Designing a minibinder against a DUF982 protein

The binder covered a mostly helical surface of a DUF982 domain-containing protein from Rhizobiaceae. Leucines and a tryptophan offered hydrophobic packing there, with charged side chains around them and an acidic loop alongside. The 66-residue binder met this surface with its second and third helices. Every structure and effect on binding described here was a model's prediction, plausible perhaps, but never measured.

Target sequence: MRRGHWERPITYEEDNRGGYRTIWSAEEAAHALLLMWPVDDGDEYWEAQRVCLAVMEGERSAEDARIAFLKAAAEAGVFVRGQ

Starting binder sequence: KKKKKKKKLYKKAKKKMKKFSSSLAKALLKLLDKYYESASEKALKRFLKFAERLVKEEKAAKKKKN

Predicted structure:
Amino acid sequence: MRRGHWERPITYEEDNRGGYRTIWSAEEAAHALLLMWPVDDGDEYWEAQRVCLAVMEGERSAEDARIAFLKAAAEAGVFVRGQ
Amino acid sequence: KKKKKKKKLYKKAKKKMKKFSSSLAKALLKLLDKYYESASEKALKRFLKFAERLVKEEKAAKKKKN
Repeated sequence: MRRGHWERPITYEEDNRGGYRTIWSAEEAAHALLLMWPVDDGDEYWEAQRVCLAVMEGERSAEDARIAFLKAAAEAGVFVRGQ
Repeated sequence: KKKKKKKKLYKKAKKKMKKFSSSLAKALLKLLDKYYESASEKALKRFLKFAERLVKEEKAAKKKKN
């Protein structure tokens, strides 16, 4: 099992219309959460950041980061295409 | 200029993360170093907020252990 990469990517909607971003790993998710996210607080937001960082260090599974990121997206009102 | 303020924020966050040898701090430093140049001042403040939160959580965990 490859660490840090998801078997399927996540595609989510950015701030601008028609702008979708596709991410493949916990690192890319952490980047989105820290640098480009529409909110900067929230229980799911903080948890997703912690989980993604832990995955980057090999301490948690890539699936854990995927689940946490999707919860943070729902909390922030960020639309995710498919699953 | 705005670059001086970004550099100050970067150094402050890095100093806090170096005091804590946790794997999360290590990962956060990797993100900071990789994305510093493209990051806005707002993004770097958010980065510092998270770094401070990680420090606070570790201190709280240590305090409960005592």

Each candidate carried substitutions in the binder and was compared with the parent sequence, the best design up to that point.

The first candidate combined Leu24→His, Ala43→Gly, Phe47→Tyr and Lys49→Pro. On the target, Leu24 had touched Arg50, Leu53 and Ala54; Ala43, Leu35; and Phe47, Leu34. Lys49 had bonded to target Asp40 and lain against Trp46. The candidate outperformed the start in silico and became the parent sequence. His24 hydrogen-bonded to target Glu57, Tyr47 covered both Leu34 and Leu35, Gly43 only grazed them, and Pro49 made no lasting contact. Binder Arg46 gained hydrogen bonds to the backbone of target Leu33 and Leu34. Any of the four substitutions could have contributed.

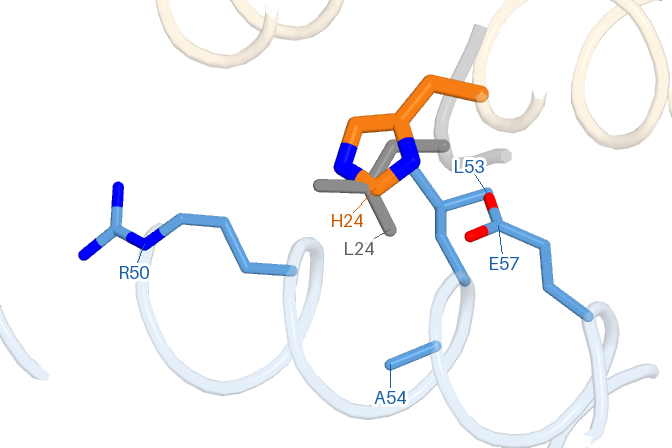
Leu24→His beside target Arg50, Leu53, Ala54 and Glu57, with the old side chain gray, the new one orange and target residues blue. In every panel, a dashed line is a polar contact in that particular model; the text counts only contacts that most of the models share.

Next came His24→Tyr, Leu28→Val, Leu31→Tyr and Gly43→Tyr. His24 had bonded to target Glu57, Leu28 had touched Leu53, Leu31 had rested on Glu27, Ala30 and Met56, and Gly43 had skimmed Leu34 and Leu35. Computed binding went down sharply. The model could not place this binder reliably, perhaps because three tyrosines crowded the interface.

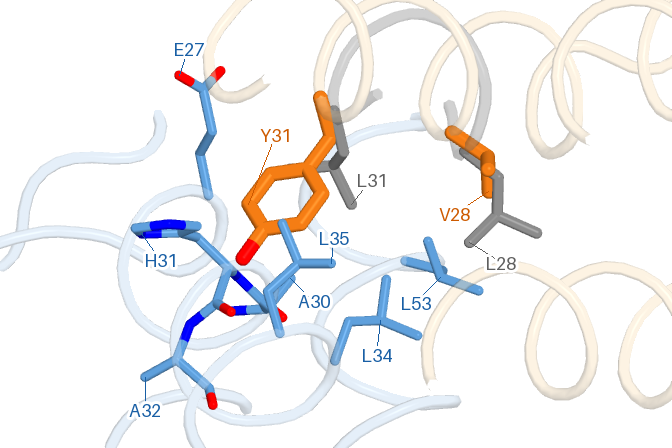
Leu31→Tyr and Leu28→Val, laid onto the parent's pose, near target Glu27, Ala30, Leu34 and Leu53.

His24→Leu then reverted the residue that touched target Leu53 and bonded to Glu57. It badly underperformed in silico. Leucine packed against Leu53 and Ala54 but could not replace the hydrogen bonds, suggesting that this position was better served by a partner for the glutamate than by hydrophobic contact alone.

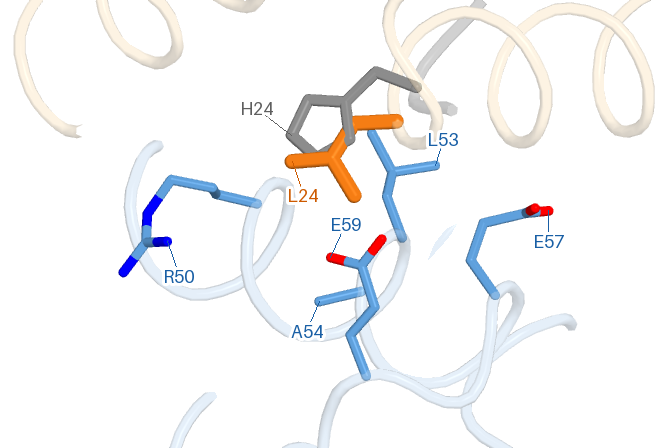
His24→Leu beside target Leu53, Ala54 and Glu57.

Ser38→Glu, Pro49→Arg and Phe50→Leu were made together. Ser38 had brushed target His31, Pro49 had no regular partner, and Phe50 had lain against Asp40, Tyr45 and Trp46. The set was predicted to destabilize the complex greatly. Glu38 still only brushed His31, Arg49 formed a salt bridge with Asp40, and Leu50 touched Trp46 and Gln49. Binder Arg46 lost hydrogen bonds to target Leu33, Leu34 and Tyr45, a possible cost.

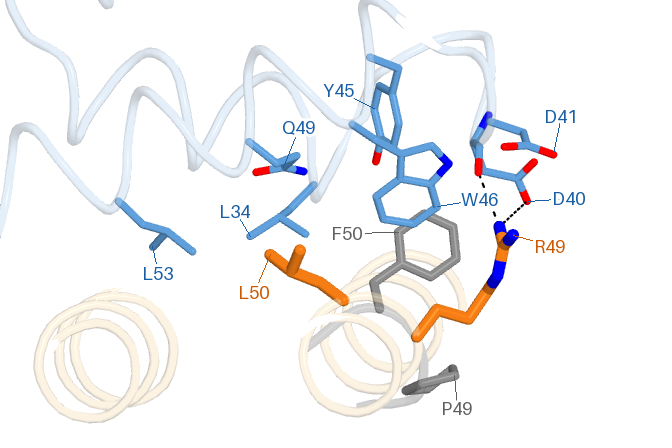
Phe50→Leu and Pro49→Arg near target Asp40, Tyr45, Trp46 and Gln49.

Pro49→Arg was also tried alone, replacing a proline that held no steady contact. Computed binding fell steeply. Arg49 paired with target Asp40, but binder Arg46 lost its bonds to Leu33, Val39 and Tyr45. Proline may have shaped the third helix in a way that seated Arg46 well.

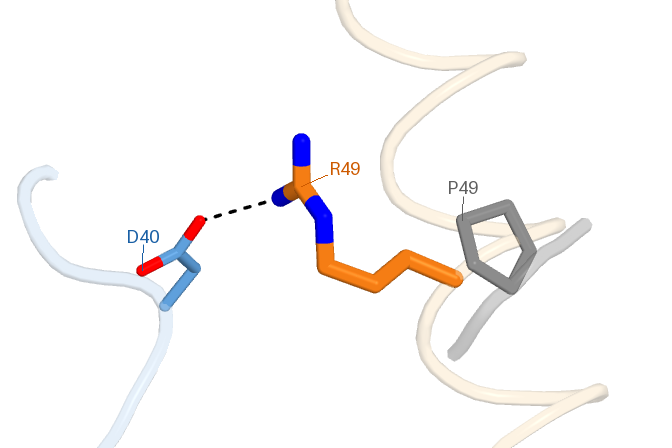
Pro49→Arg beside target Asp40.

Leu31→Phe enlarged the side chain resting on target Glu27, Ala30 and Met56. The candidate underperformed severely in silico. No dependable binding arrangement emerged, and the rigid ring was plausibly a poor fit where leucine had sat.

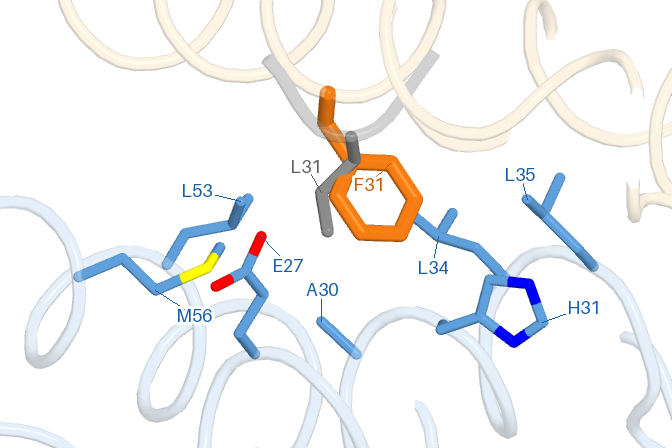
Leu31→Phe near target Glu27, Ala30 and Met56.

Another candidate joined Ala27→Gly, Leu44→Met, Pro49→Lys and Phe50→Leu. Ala27 had touched target Met56, Leu44 had grazed Leu35, Pro49 had stood free, and Phe50 had met Asp40, Tyr45 and Trp46. Computed binding went down. Gly27 made a backbone hydrogen bond to target Glu57, Met44 had no partner, Lys49 paired with Asp40, and Leu50 touched Trp46 and Gln49. Binder Arg46 again lost bonds to Leu33 and Tyr45, consistent with a cost for removing proline, although the effects could not be separated.

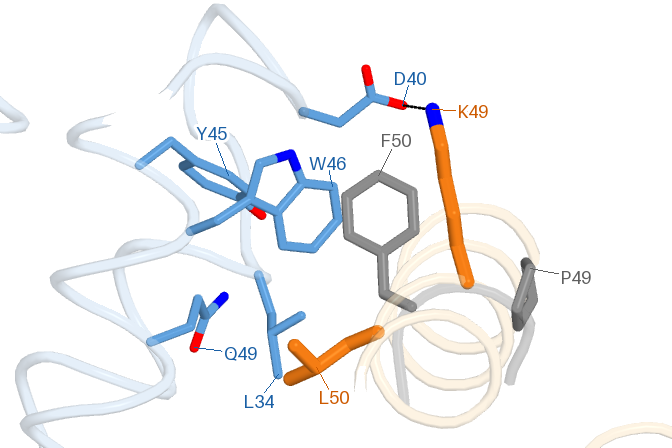
Phe50→Leu and Pro49→Lys near target Asp40, Trp46 and Gln49.

Lys26→Arg exchanged one positive residue for another at a position without lasting target contact. It was predicted to destabilize the complex. Arg26 hardly reached target Glu57, while binder His24 lost its hydrogen bonds to that residue and binder Lys30 its salt bridge to Glu27. These indirect losses probably mattered more than the new contact.

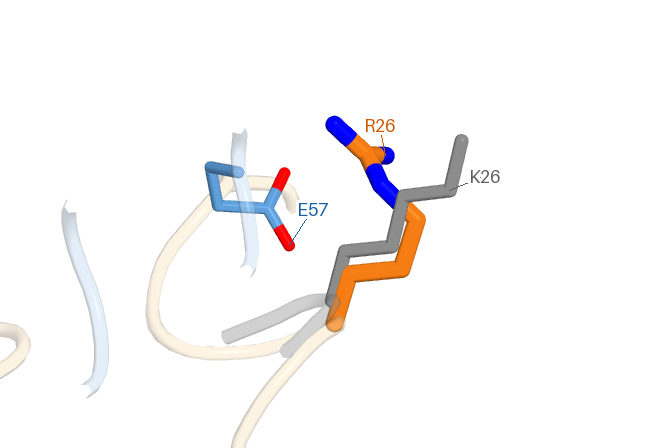
Lys26→Arg beside target Glu57.

Lys34→Glu, Tyr35→Ser, Arg46→Phe and Phe50→Trp followed. Lys34 had paired with target Glu27, Tyr35 had touched His31, Arg46 had bonded to Tyr45 and four backbone positions, and Phe50 had met Asp40, Tyr45 and Trp46. Computed binding dropped heavily. The binder's placement became uncertain. Setting glutamate opposite glutamate and removing arginine's hydrogen bonds were both plausible causes.

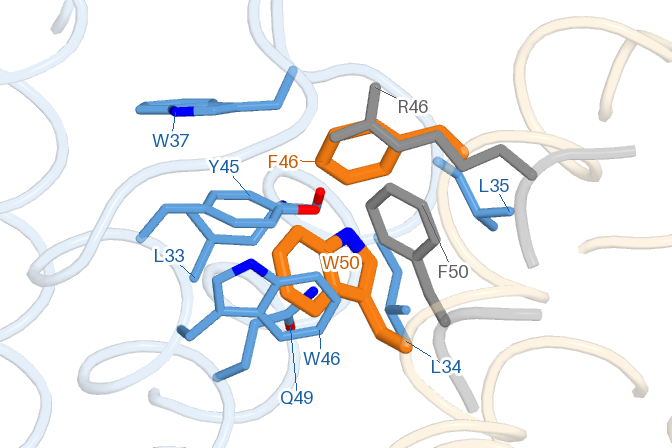
Arg46→Phe and Phe50→Trp, laid onto the parent's pose, near target Leu33, Leu34, Trp37, Tyr45 and Trp46.

Phe50→Leu, by itself, shrank the side chain lying against target Asp40, Tyr45 and Trp46. It outperformed the parent sequence in silico and replaced it. Leu50 packed against target Leu34 and Trp46, binder Leu28 gained Leu34, and binder Arg46 gained Leu34 and Leu35. Removing the ring seemingly let the neighbours settle closer, a benefit hidden in the earlier combinations that also removed Pro49.

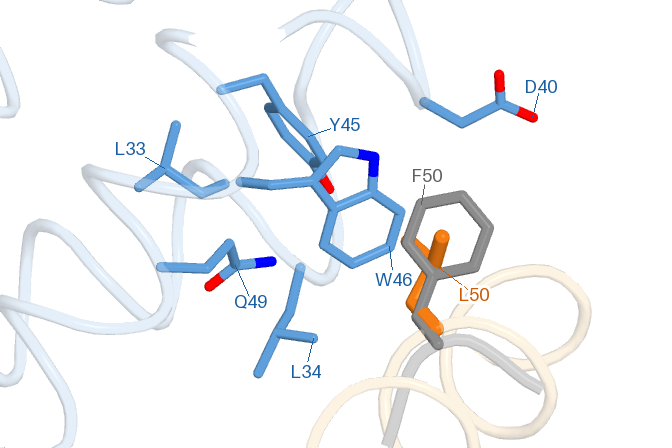
Phe50→Leu near target Leu34, Asp40, Tyr45 and Trp46.

With Leu50 in place, Pro49→Arg once more replaced the proline, which still had no steady partner. The complex was predicted to be strongly destabilized. The salt bridge to target Asp40 returned, but binder Leu28 left Leu34, Lys30 left Glu27, and Arg46 lost its Leu33 bond. One added ion pair apparently could not pay for the wider rearrangement.

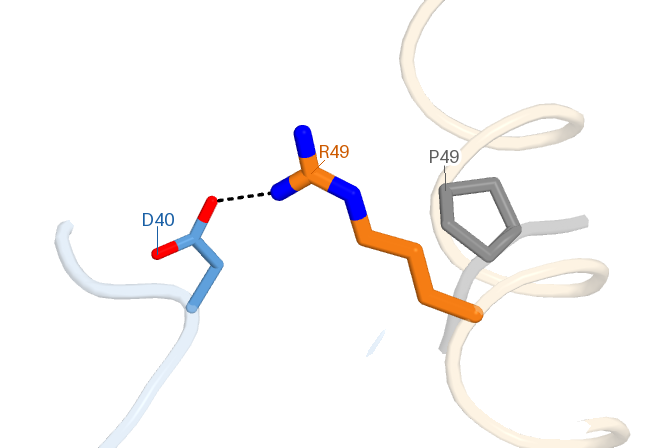
Pro49→Arg beside target Asp40.

Ser23→Gln lengthened a residue touching target Glu57. Computed binding stayed about level, and the parent sequence was retained. Glutamine made the same contact, so its extra reach seemed to add nothing.

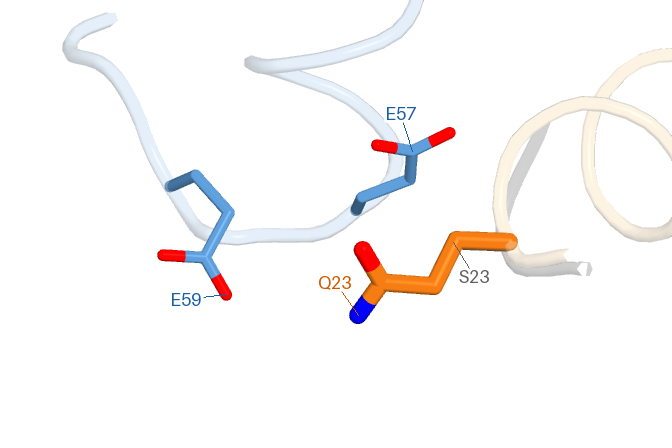
Ser23→Gln near target Glu57 and Glu59.

Ala25→Leu, Ser38→Glu and Tyr47→Ile came as a group. Ala25 had no target partner, Ser38 had grazed His31, and Tyr47 had covered Leu34 and Leu35. This candidate underperformed by a wide margin in silico. Leu25 and Glu38 added no contacts, Ile47 reached only Leu35, and binder His24 lost its bonds to target Glu57. Reduced coverage of the leucines may have contributed.

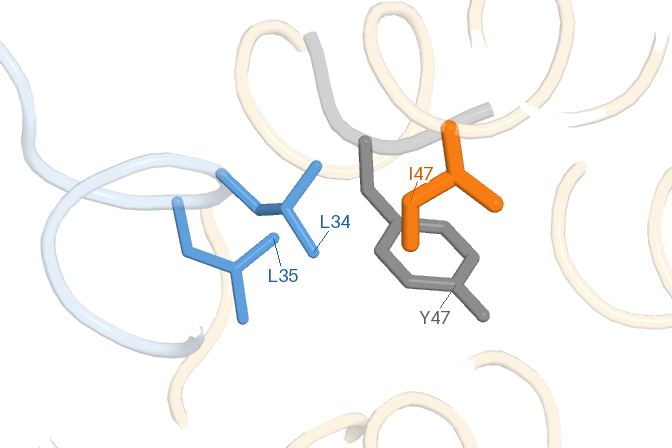
Tyr47→Ile beside target Leu34 and Leu35.

His24→Leu, Lys26→Arg and Leu31→Phe were then combined. His24 had bonded to target Glu57, Lys26 had been free, and Leu31 had touched Glu27, Ala30 and Met56. Computed binding went far down. Leu24 lay on Leu53 and Ala54, Arg26 found no partner, and Phe31 shifted to Ala30, His31 and Leu34. Each substitution had been unfavorable alone in the previous parent sequence, and they evidently did not compensate for one another.

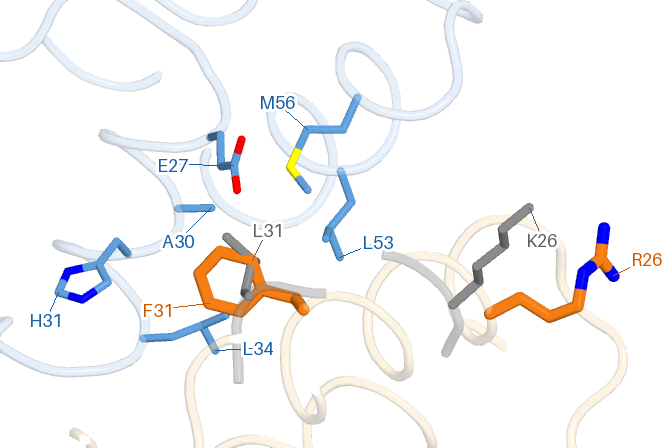
Leu31→Phe and Lys26→Arg near target Glu27, Ala30, His31, Leu34 and Met56.

Ser38→Glu alone altered a residue in marginal contact with target His31. It performed much like the parent sequence in silico and was not adopted. Glu38 packed against His31 without apparent benefit, suggesting that its companions had caused the earlier losses.

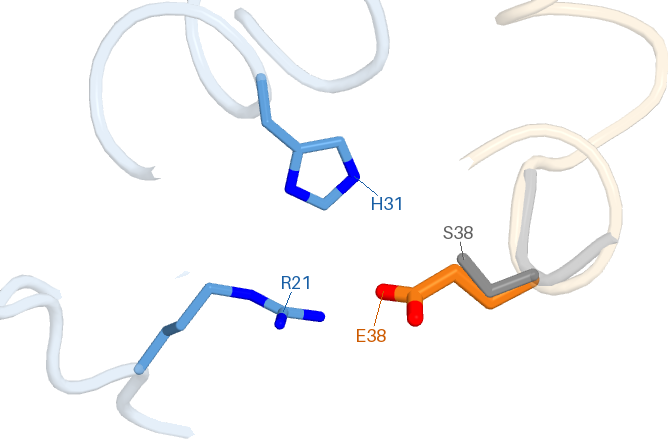
Ser38→Glu near target Arg21 and His31.

Lys1→Ser, Ser23→Pro and Lys65→Ala changed two lysines near the chain ends, neither in steady target contact, and the serine touching target Glu57. Together they were predicted to stabilize the complex, giving a new parent sequence. Pro23 still touched Glu57, and Ser1 and Ala65 made no lasting contacts. The contacts did not explain the gain, though a stiffer backbone or less positive charge might have helped.

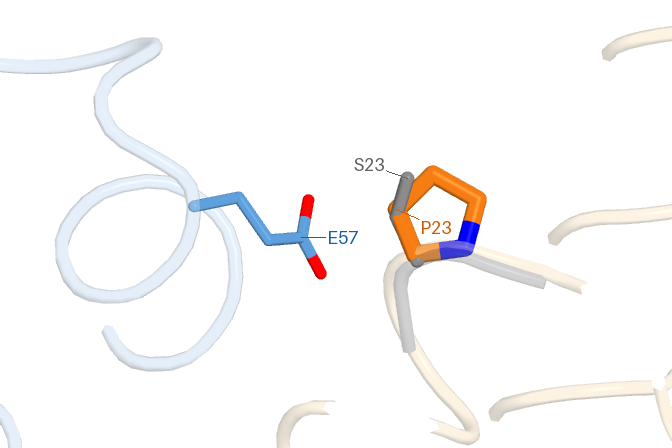
Ser23→Pro beside target Glu57.

Leu50→Lys put a charge where leucine had packed against target Leu34 and Trp46. Computed binding was essentially unchanged, so leucine stayed. Lys50 kept both contacts, paired with Asp40, and hydrogen-bonded to Tyr45 and the Leu34 backbone, while binder Arg46 lost its backbone bonds to Leu33 and Leu34. Gains and losses presumably cancelled.

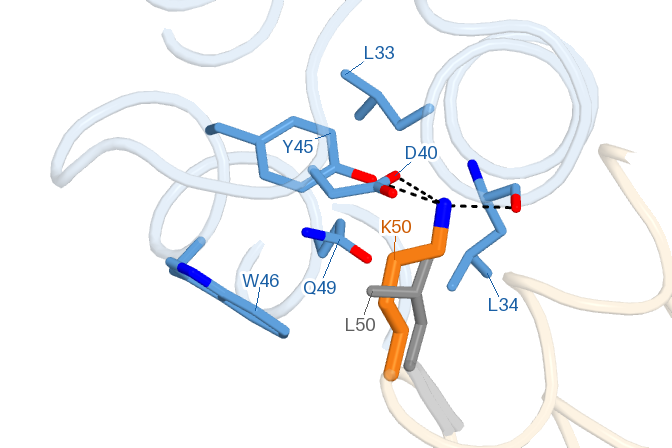
Leu50→Lys near target Leu34, Asp40, Tyr45 and Trp46.

Leu31→Asn, Tyr35→Glu, Arg53→Met and Leu54→Ser were applied together. Leu31 had touched target Glu27, Ala30 and Met56; Tyr35, His31; Arg53, Asp41 and Trp46; and Leu54, Trp46, Gln49 and Leu53. The predicted destabilization was large. The model found no trustworthy placement, probably because three packing residues became polar and the salt bridge to Asp41 was removed.

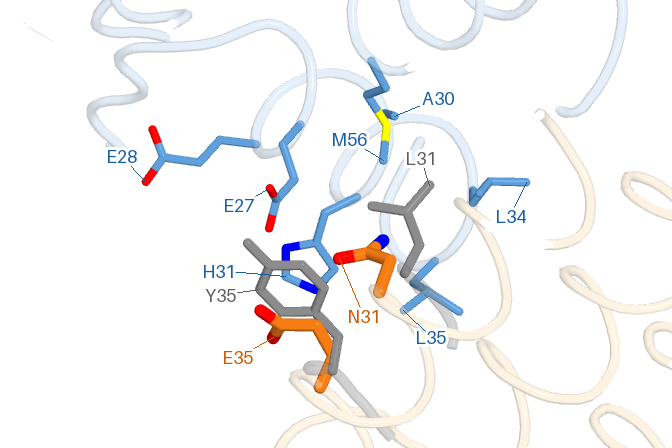
Leu31→Asn and Tyr35→Glu, laid onto the parent's pose, near target Glu27, Ala30, His31 and Met56.

The best design carried Lys1→Ser, Ser23→Pro, Leu24→His, Ala43→Gly, Phe47→Tyr, Lys49→Pro, Phe50→Leu and Lys65→Ala. It far outperformed the start in silico, and its interface was modelled with confidence.

Final binder sequence: SKKKKKKKLYKKAKKKMKKFSSPHAKALLKLLDKYYESASEKGLKRYLPLAERLVKEEKAAKKKAN

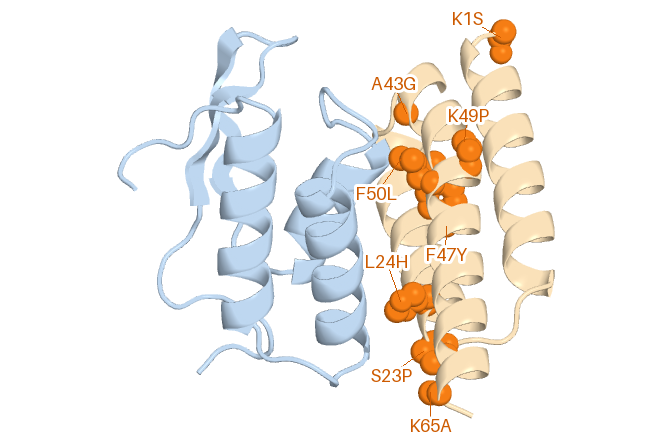
The whole final complex, with the target pale blue, the binder pale orange and side chains differing from the start as orange spheres.

Overall, the predictions favored a hydrophobic centre with well-placed polar partners. Binder Leu28, Tyr47, Leu50 and Leu54 covered target Leu34, Leu35, Trp46 and Leu53, while binder Leu31 and Tyr35 lay against Met56 and His31, respectively. Binder Arg46 hydrogen-bonded to target Tyr45 and the backbone of Leu33, Leu34, Trp37 and Val39. Salt bridges joined binder Lys34 to target Glu27, binder Arg53 to target Asp41, and binder Glu57 to target Arg50, although none of these three was tested alone.

Single substitutions gave the firmest guidance. The predictions favored histidine at binder position 24 for bonding to target Glu57, leucine at 31, proline at 49, and a non-aromatic side chain at 50, either leucine or lysine. Positions 23 and 38 tolerated the polar replacements tried. The choices to avoid were leucine at 24, arginine at 26, phenylalanine at 31, and arginine at 49, even with its salt bridge to target Asp40.